The starting design is a 91-residue helical minibinder that lies across the strands and neighbouring loops of its target, a bacterial magnesium transporter (possibly a single domain of it).

Target sequence: MQATGQELPGLRVTVDKVVHHRDANFPPETPHAFVYFLTVSNLSQSTVRLLGRKWIIRSADGTVEVVEGDGIVGQTPRIPSGDSFSYNSYHLTGHPVTAEGAFHGTTEDGQRIFVRIPAFEMIPPADPLE

Starting design: RPTDEEVIVEVYAEVLKAHNRIRRRLRRDPRLARRLYRELARALRRIVREARRLSDLNYAQPLQGALENARRAGASQSFLDVLAAVAEENR

Modelled complex:
Amino acid sequence: MQATGQELPGLRVTVDKVVHHRDANFPPETPHAFVYFLTVSNLSQSTVRLLGRKWIIRSADGTVEVVEGDGIVGQTPRIPSGDSFSYNSYHLTGHPVTAEGAFHGTTEDGQRIFVRIPAFEMIPPADPLE
Amino acid sequence: RPTDEEVIVEVYAEVLKAHNRIRRRLRRDPRLARRLYRELARALRRIVREARRLSDLNYAQPLQGALENARRAGASQSFLDVLAAVAEENR
């Protein structure tokens, strides 16, 4: 995992919950949706603004998908010292994957920073009711 | 009463189902595109309205997440435009 700038001590990401959902109407190649809920907590002394994300999604067969983009669910959240930003999104897959990544941004002083997203698994249940 | 998280999951599920229904109908008759995208917009608004009855959350964020995922998956510009419009209405 690579990100611009320096890791900011006190900035932290938690993976609060990952929820599996399956529906016959999802795309047949990727019928499993994993909805993930994340919180970025700012325990540093600096106010930060998150500007983008980089995700690395690894499959058991060694395939790697890298997803990069500006913004986080269409936002560039400003997180004062002591505050947090929570959001959710989803990933569709047909097979087990592990996701990890980073958010990058700046402090109000213009220092470039990042925070790592802890790795988490998206493993479809074996039973048909998943 | 469903939890906030369950409502959010249902919003994502319903958006995906609505998108797939429109795609299947467009493959059968592309001439219906204008009508079908109007139907999609109404369906998305109904999904959000129902979710707000169950959980008083900001649903613009989930719709933006769906927009990012649809763009990554190569969804048509018409679908992206409808989704973006409904997300904007809910900011």

Binder helix 1 covers a largely hydrophobic surface that includes target F26, V35, F37 and Y90, while helix 3 sits by target R53 and the loop around V73. All structures and binding changes here are computed predictions, and none has been checked by measurement. Each mutant is made from and compared with the reference, the best design so far.

E5P, in helix 1, is predicted to leave binding about the same, so the starting design remains the reference. Proline still rests against target K17 and F37 but gives up the glutamate's salt bridge to that lysine, which suggests the bridge is dispensable.

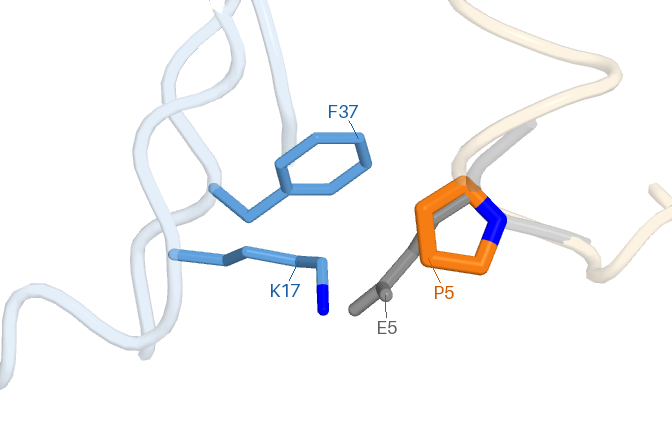
E5P beside target K17 and F37, with the old side chain in gray, the new one in orange and target residues in blue. These views use one predicted model apiece and draw its polar contacts as dashes; the text counts only contacts that most of the models share.

Y12E is predicted to weaken binding greatly. The helix 1 tyrosine lies against target V35, N88, S89 and Y90 and hydrogen-bonds to the side chain and backbone of N88. The mutant cannot be placed reliably on the target, probably because a charge is a poor substitute for an aromatic ring here.

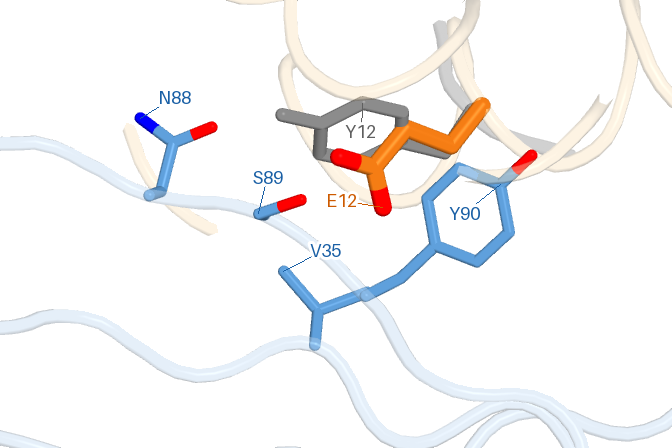
Y12E laid onto the reference pose, with target V35, N88, S89 and Y90.

A large weakening of binding is also predicted for I8N. Isoleucine, a turn before binder Y12, contacts target F37 and N88, whereas asparagine yields no dependable complex. A polar amide likely makes a poor partner for the phenylalanine ring.

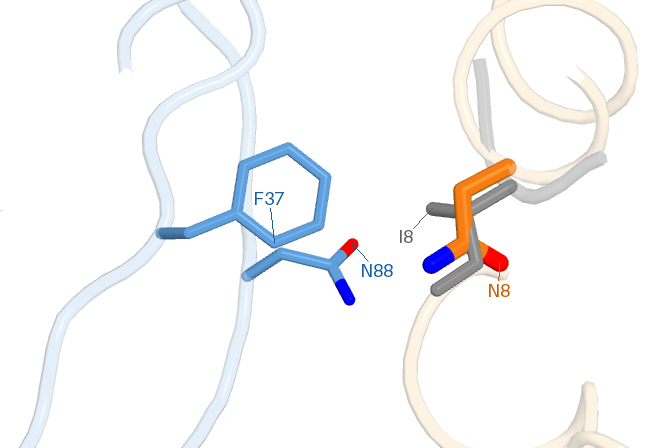
I8N next to target F37 and N88.

Q64Y, in helix 3, is predicted to weaken binding. Tyrosine touches target V73 and G74 just as glutamine does, but binder L16 loses target Y90, binder K17 no longer sits snugly against target D23, and binder Q61 loses its hydrogen bond to the target N88 backbone. The bulkier ring may nudge the whole binder aside.

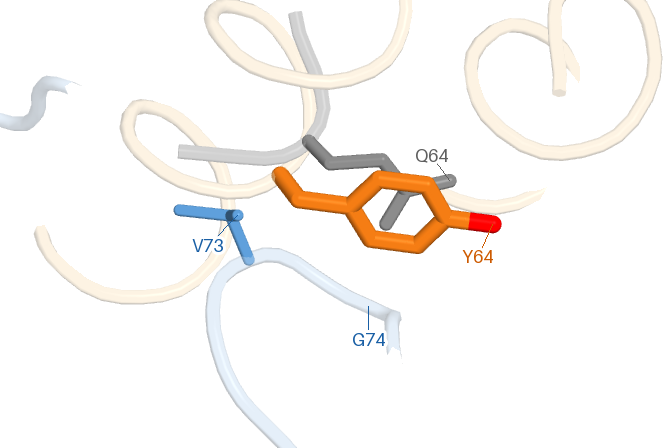
Q64Y with target V73 and G74.

With E68K, binding is predicted to weaken sharply. This helix 3 glutamate forms a salt bridge with target R53 and hydrogen-bonds to the backbone of V73 and G74. Lysine only grazes target Y36, R53 and S89, and binder N69 loses its hydrogen bond to S89. A positive side chain presumably suits neither the arginine nor the loop's backbone NH groups.

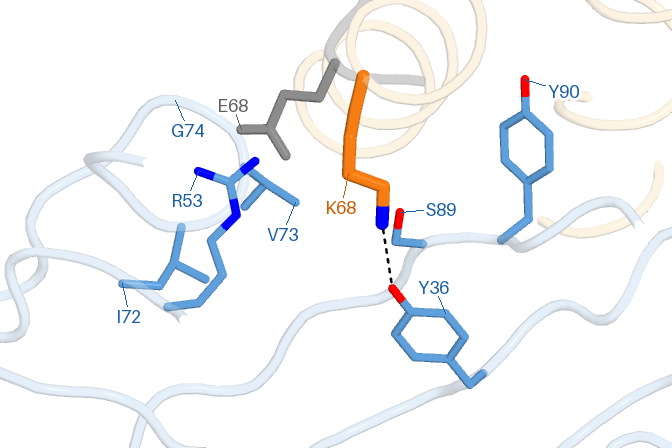
E68K among target Y36, R53, V73, G74 and S89.

E68D is likewise predicted to weaken binding greatly. Aspartate keeps the charge but hardly reaches target R53, V73 and G74. Binder E5 also loses its salt bridge, and binder Q61 its hydrogen bonds to target N88. The site seems to need glutamate's length as well as its charge.

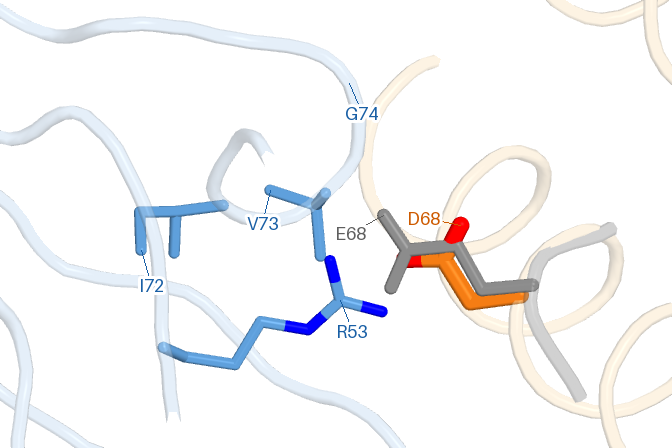
E68D near target R53, I72, V73 and G74.

For E5R, the prediction is a severe weakening of binding. The glutamate's pairing with target K17 gives way to a complex too uncertain to interpret. Since proline is tolerated, the likely cause is arginine's bulk or its positive charge beside that lysine, more than the missing salt bridge.

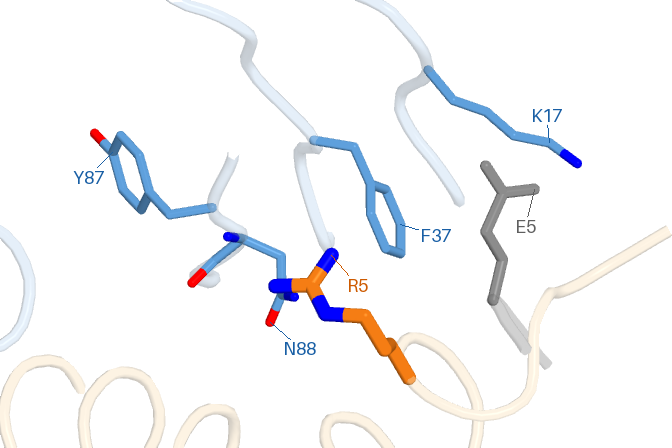
E5R overlaid on the reference pose, with target K17, F37, Y87 and N88.

V9W, in helix 1, is predicted to weaken binding by a wide margin. Valine nestles among target V19, H21 and V35, while the tryptophan mutant finds no convincing position on the target. The indole is probably too large for that space.

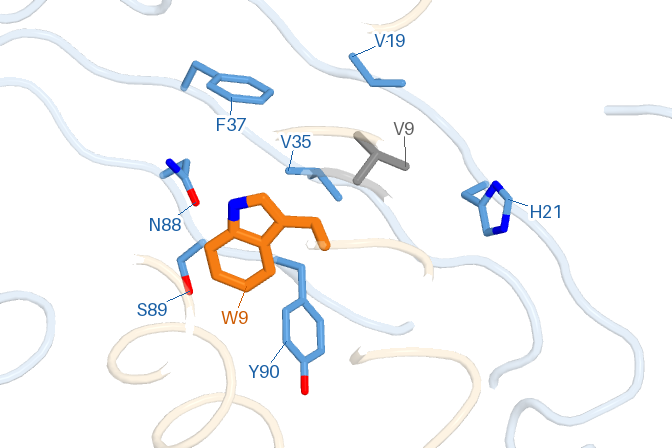
V9W placed on the reference pose, with target residues including V19, H21 and V35.

Binding is predicted to weaken greatly with K17Y. The binder's lysine, in helix 1, runs along target loop residues D23, N25 and F26 and forms a salt bridge with D23. Tyrosine gives no reliable arrangement, perhaps because it cannot supply that charge pairing.

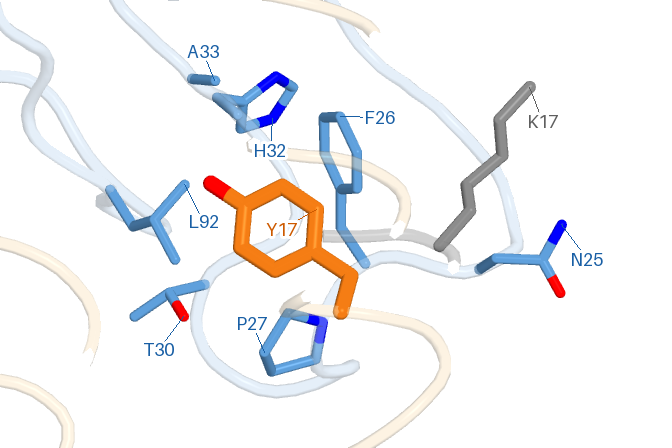
K17Y laid onto the reference pose, near target N25, F26, P27 and L92.

Q61S, in helix 3, is predicted to weaken binding severely. Glutamine leans on target V73 and Y87 and hydrogen-bonds to N88, but with serine the binder's placement becomes uncertain. Serine may simply be too short to fill this part of the interface.

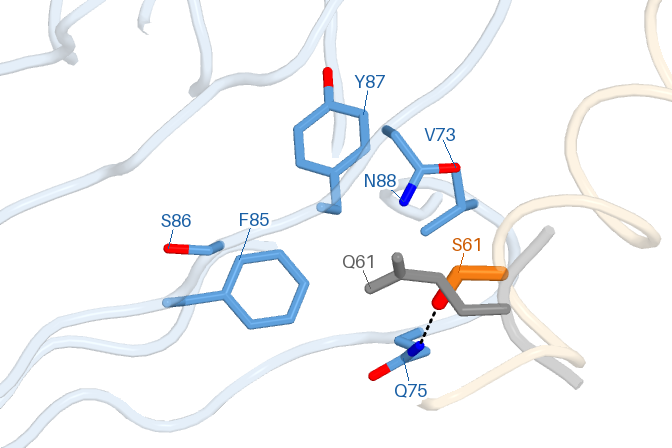
Q61S with target V73, Q75, Y87 and N88.

K17L brings a large predicted weakening of binding. Leucine is hydrophobic like the lysine's stem but cannot pair with target D23, and no trustworthy complex emerges. Taken with K17Y, this points to a need for positive charge here.

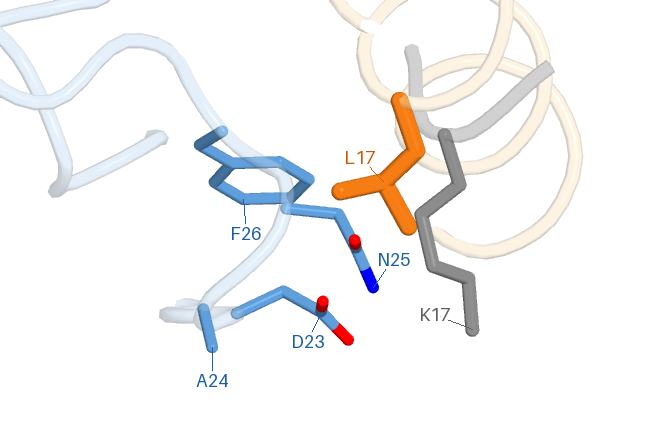
K17L overlaid on the reference pose, beside target D23, A24, N25 and F26.

N69I, in helix 3, is predicted to weaken binding sharply. Asparagine hydrogen-bonds to target S89 and the Y90 backbone, whereas isoleucine offers only nonpolar contact with Y90 and L92. Binder E68 also loses its hydrogen bonds to the target loop, and binder A13 parts from target F26. Hydrophobic contact apparently cannot replace polar pairing along this strand.

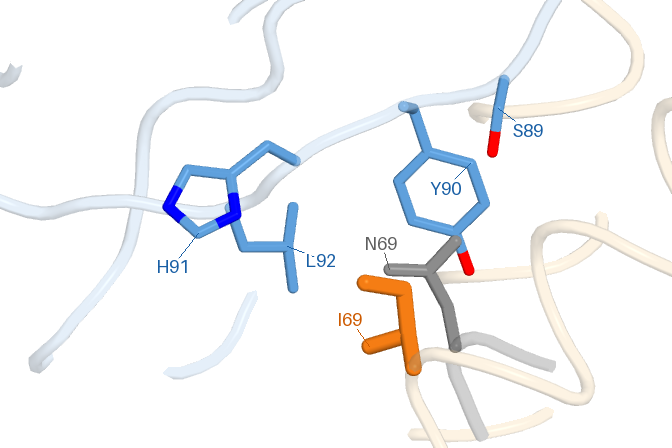
N69I against target S89, Y90, H91 and L92.

L40F, in helix 2, is predicted to strengthen binding, and this mutant becomes the reference. Neither side chain makes lasting contact with the target. Elsewhere, binder R23 gains a salt bridge to target E29, while binder V9 loses target V19 and binder Q61 loses its hydrogen bonds to target N88. Phenylalanine may alter how the helices settle together, but these mixed changes do not clearly explain the gain.

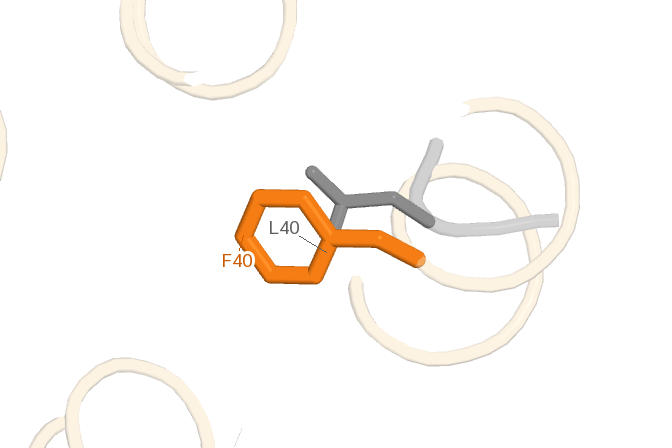
L40F, with no target residue near enough to be drawn.

Y12K, made on the L40F reference, is predicted to weaken binding greatly. Without the tyrosine against target V35 and N88 through Y90, the binder again has no well-defined placement. Either charge fares badly here, so the uncharged ring and its hydroxyl are probably what matter.

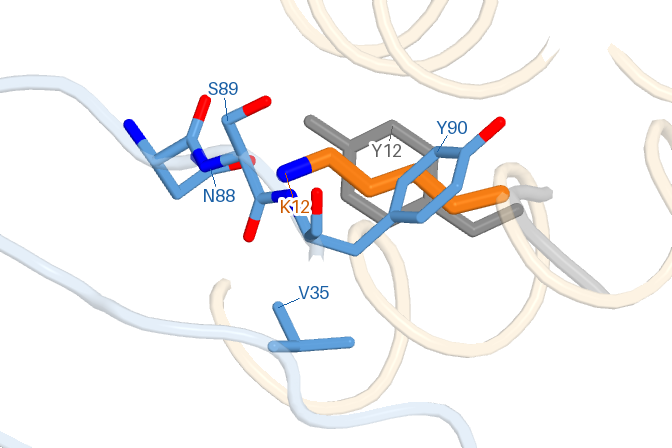
Y12K placed on the reference pose, with target V35, N88, S89 and Y90.

With L16I, in helix 1, binding is predicted to strengthen, making L40F/L16I the reference. Isoleucine meets the same target residues as leucine: F26, Y90 and L92. Binder V9 regains target V19, and binder Q61 and E68 pick up hydrogen bonds to the target backbone at N88 and V73, respectively. Branching closer to the backbone may seat the helix better on this hydrophobic patch.

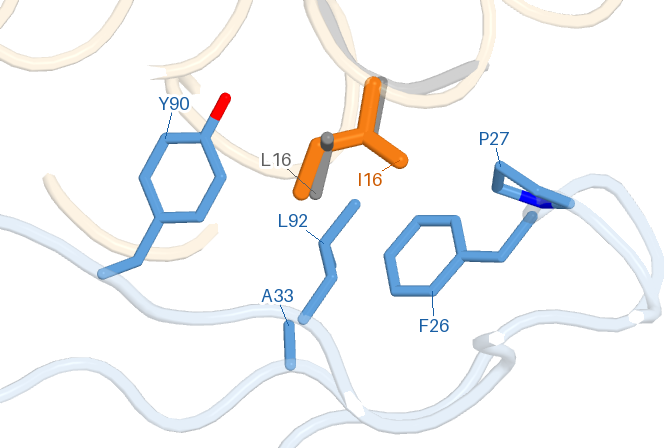
L16I among target F26, P27, A33, Y90 and L92.

Q61L is predicted to make little difference to binding and is not kept. Leucine holds on to target V73, trades Y87 for Q75 and cannot hydrogen-bond to N88. Binder Y12 also fits less closely against target N88, and binder E68 loses its hydrogen bond to target V73. Set beside Q61S, made on an earlier reference, this suggests that size matters more than hydrogen bonding here.

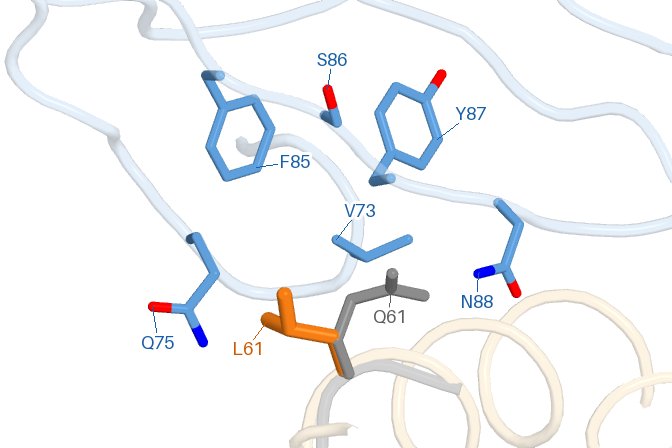
Q61L with target V73, Q75, Y87 and N88.

Predicted binding is essentially unchanged by N20M, in helix 1, and the reference stands. Asparagine hydrogen-bonds to the backbone of target N25 and F26 and touches F26 and P27. Methionine retains only the P27 contact, while binder Q61 settles against target N88. The hydrogen bonds to this loop appear to be optional.

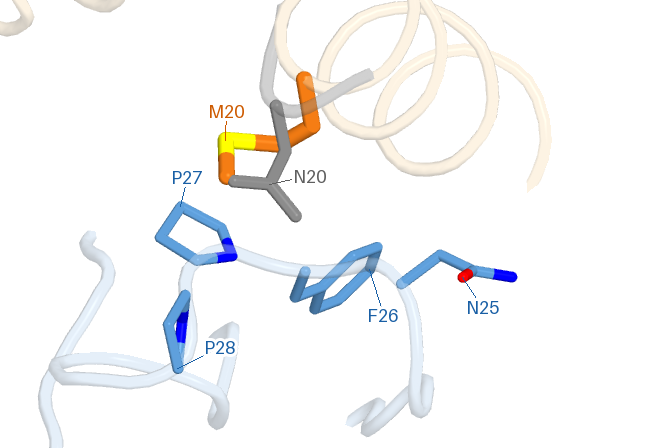
N20M beside target N25, F26, P27 and P28.

R23H, further along helix 1, is predicted neither to strengthen nor to weaken binding appreciably, and is not carried forward. Histidine drops the salt bridge to target E29 and makes no consistent contact of its own, so that bridge probably contributes little.

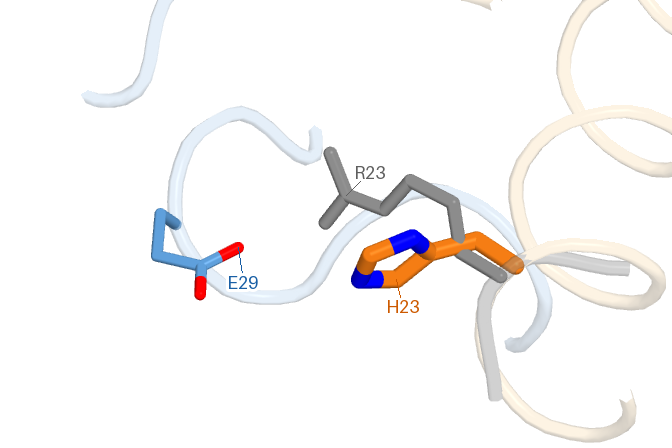
R23H and target E29.

R23N also leaves predicted binding about level, with no change of reference. The bridge to target E29 again disappears. Binder Q61 and Q64 gain contact with target N88 and G74, respectively, and binder R72 hydrogen-bonds to target H91, without an evident net benefit.

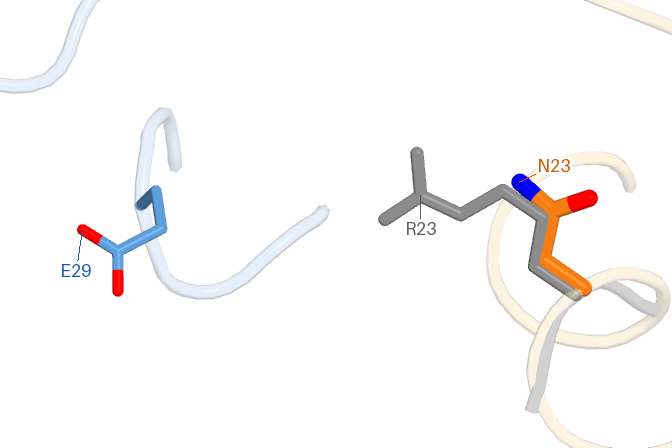
R23N and target E29.

The best design overall is L40F/L16I, whose mutations together are predicted to strengthen binding greatly over the starting design.

Final design: RPTDEEVIVEVYAEVIKAHNRIRRRLRRDPRLARRLYREFARALRRIVREARRLSDLNYAQPLQGALENARRAGASQSFLDVLAAVAEENR

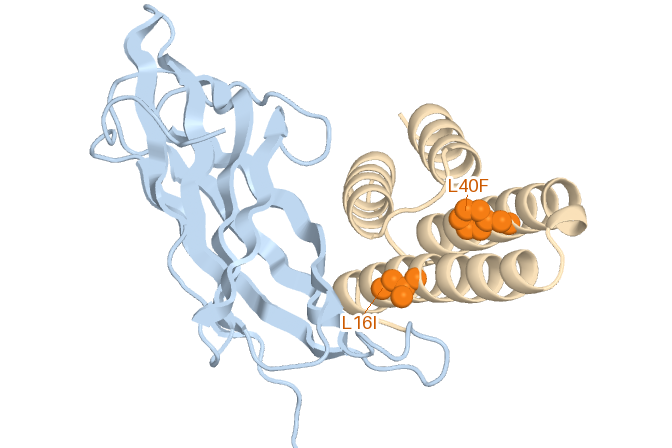
The final complex, with the target in pale blue, the binder in pale orange and the changed side chains, I16 and F40, as orange spheres.

Against this target, the predictions favor a closely fitted hydrophobic face on binder helix 1: I8 against target F37, a compact V9 among target V19, H21 and V35, and Y12 lying over and hydrogen-bonding to the strand around target N88. Isoleucine is preferred to leucine at binder position 16, facing target F26, Y90 and L92. Away from the interface, phenylalanine is preferred to leucine at position 40.

Around that face, they favor matched polar groups: a positive binder K17 for target D23, a full-length glutamate at binder 68 for target R53 and the V73 and G74 backbone, and binder N69 for target S89 and Y90. Binder position 61 accepts glutamine or leucine, while the salt bridges of binder E5 and R23 and the hydrogen bonds of N20 each look expendable. The changes to avoid in the binder are a charge at 12, a small polar residue at 8 or 61, a large ring at 9 or 64, a positive charge at 5 or 68, a shorter acid at 68, and a hydrophobic replacement at 17 or 69.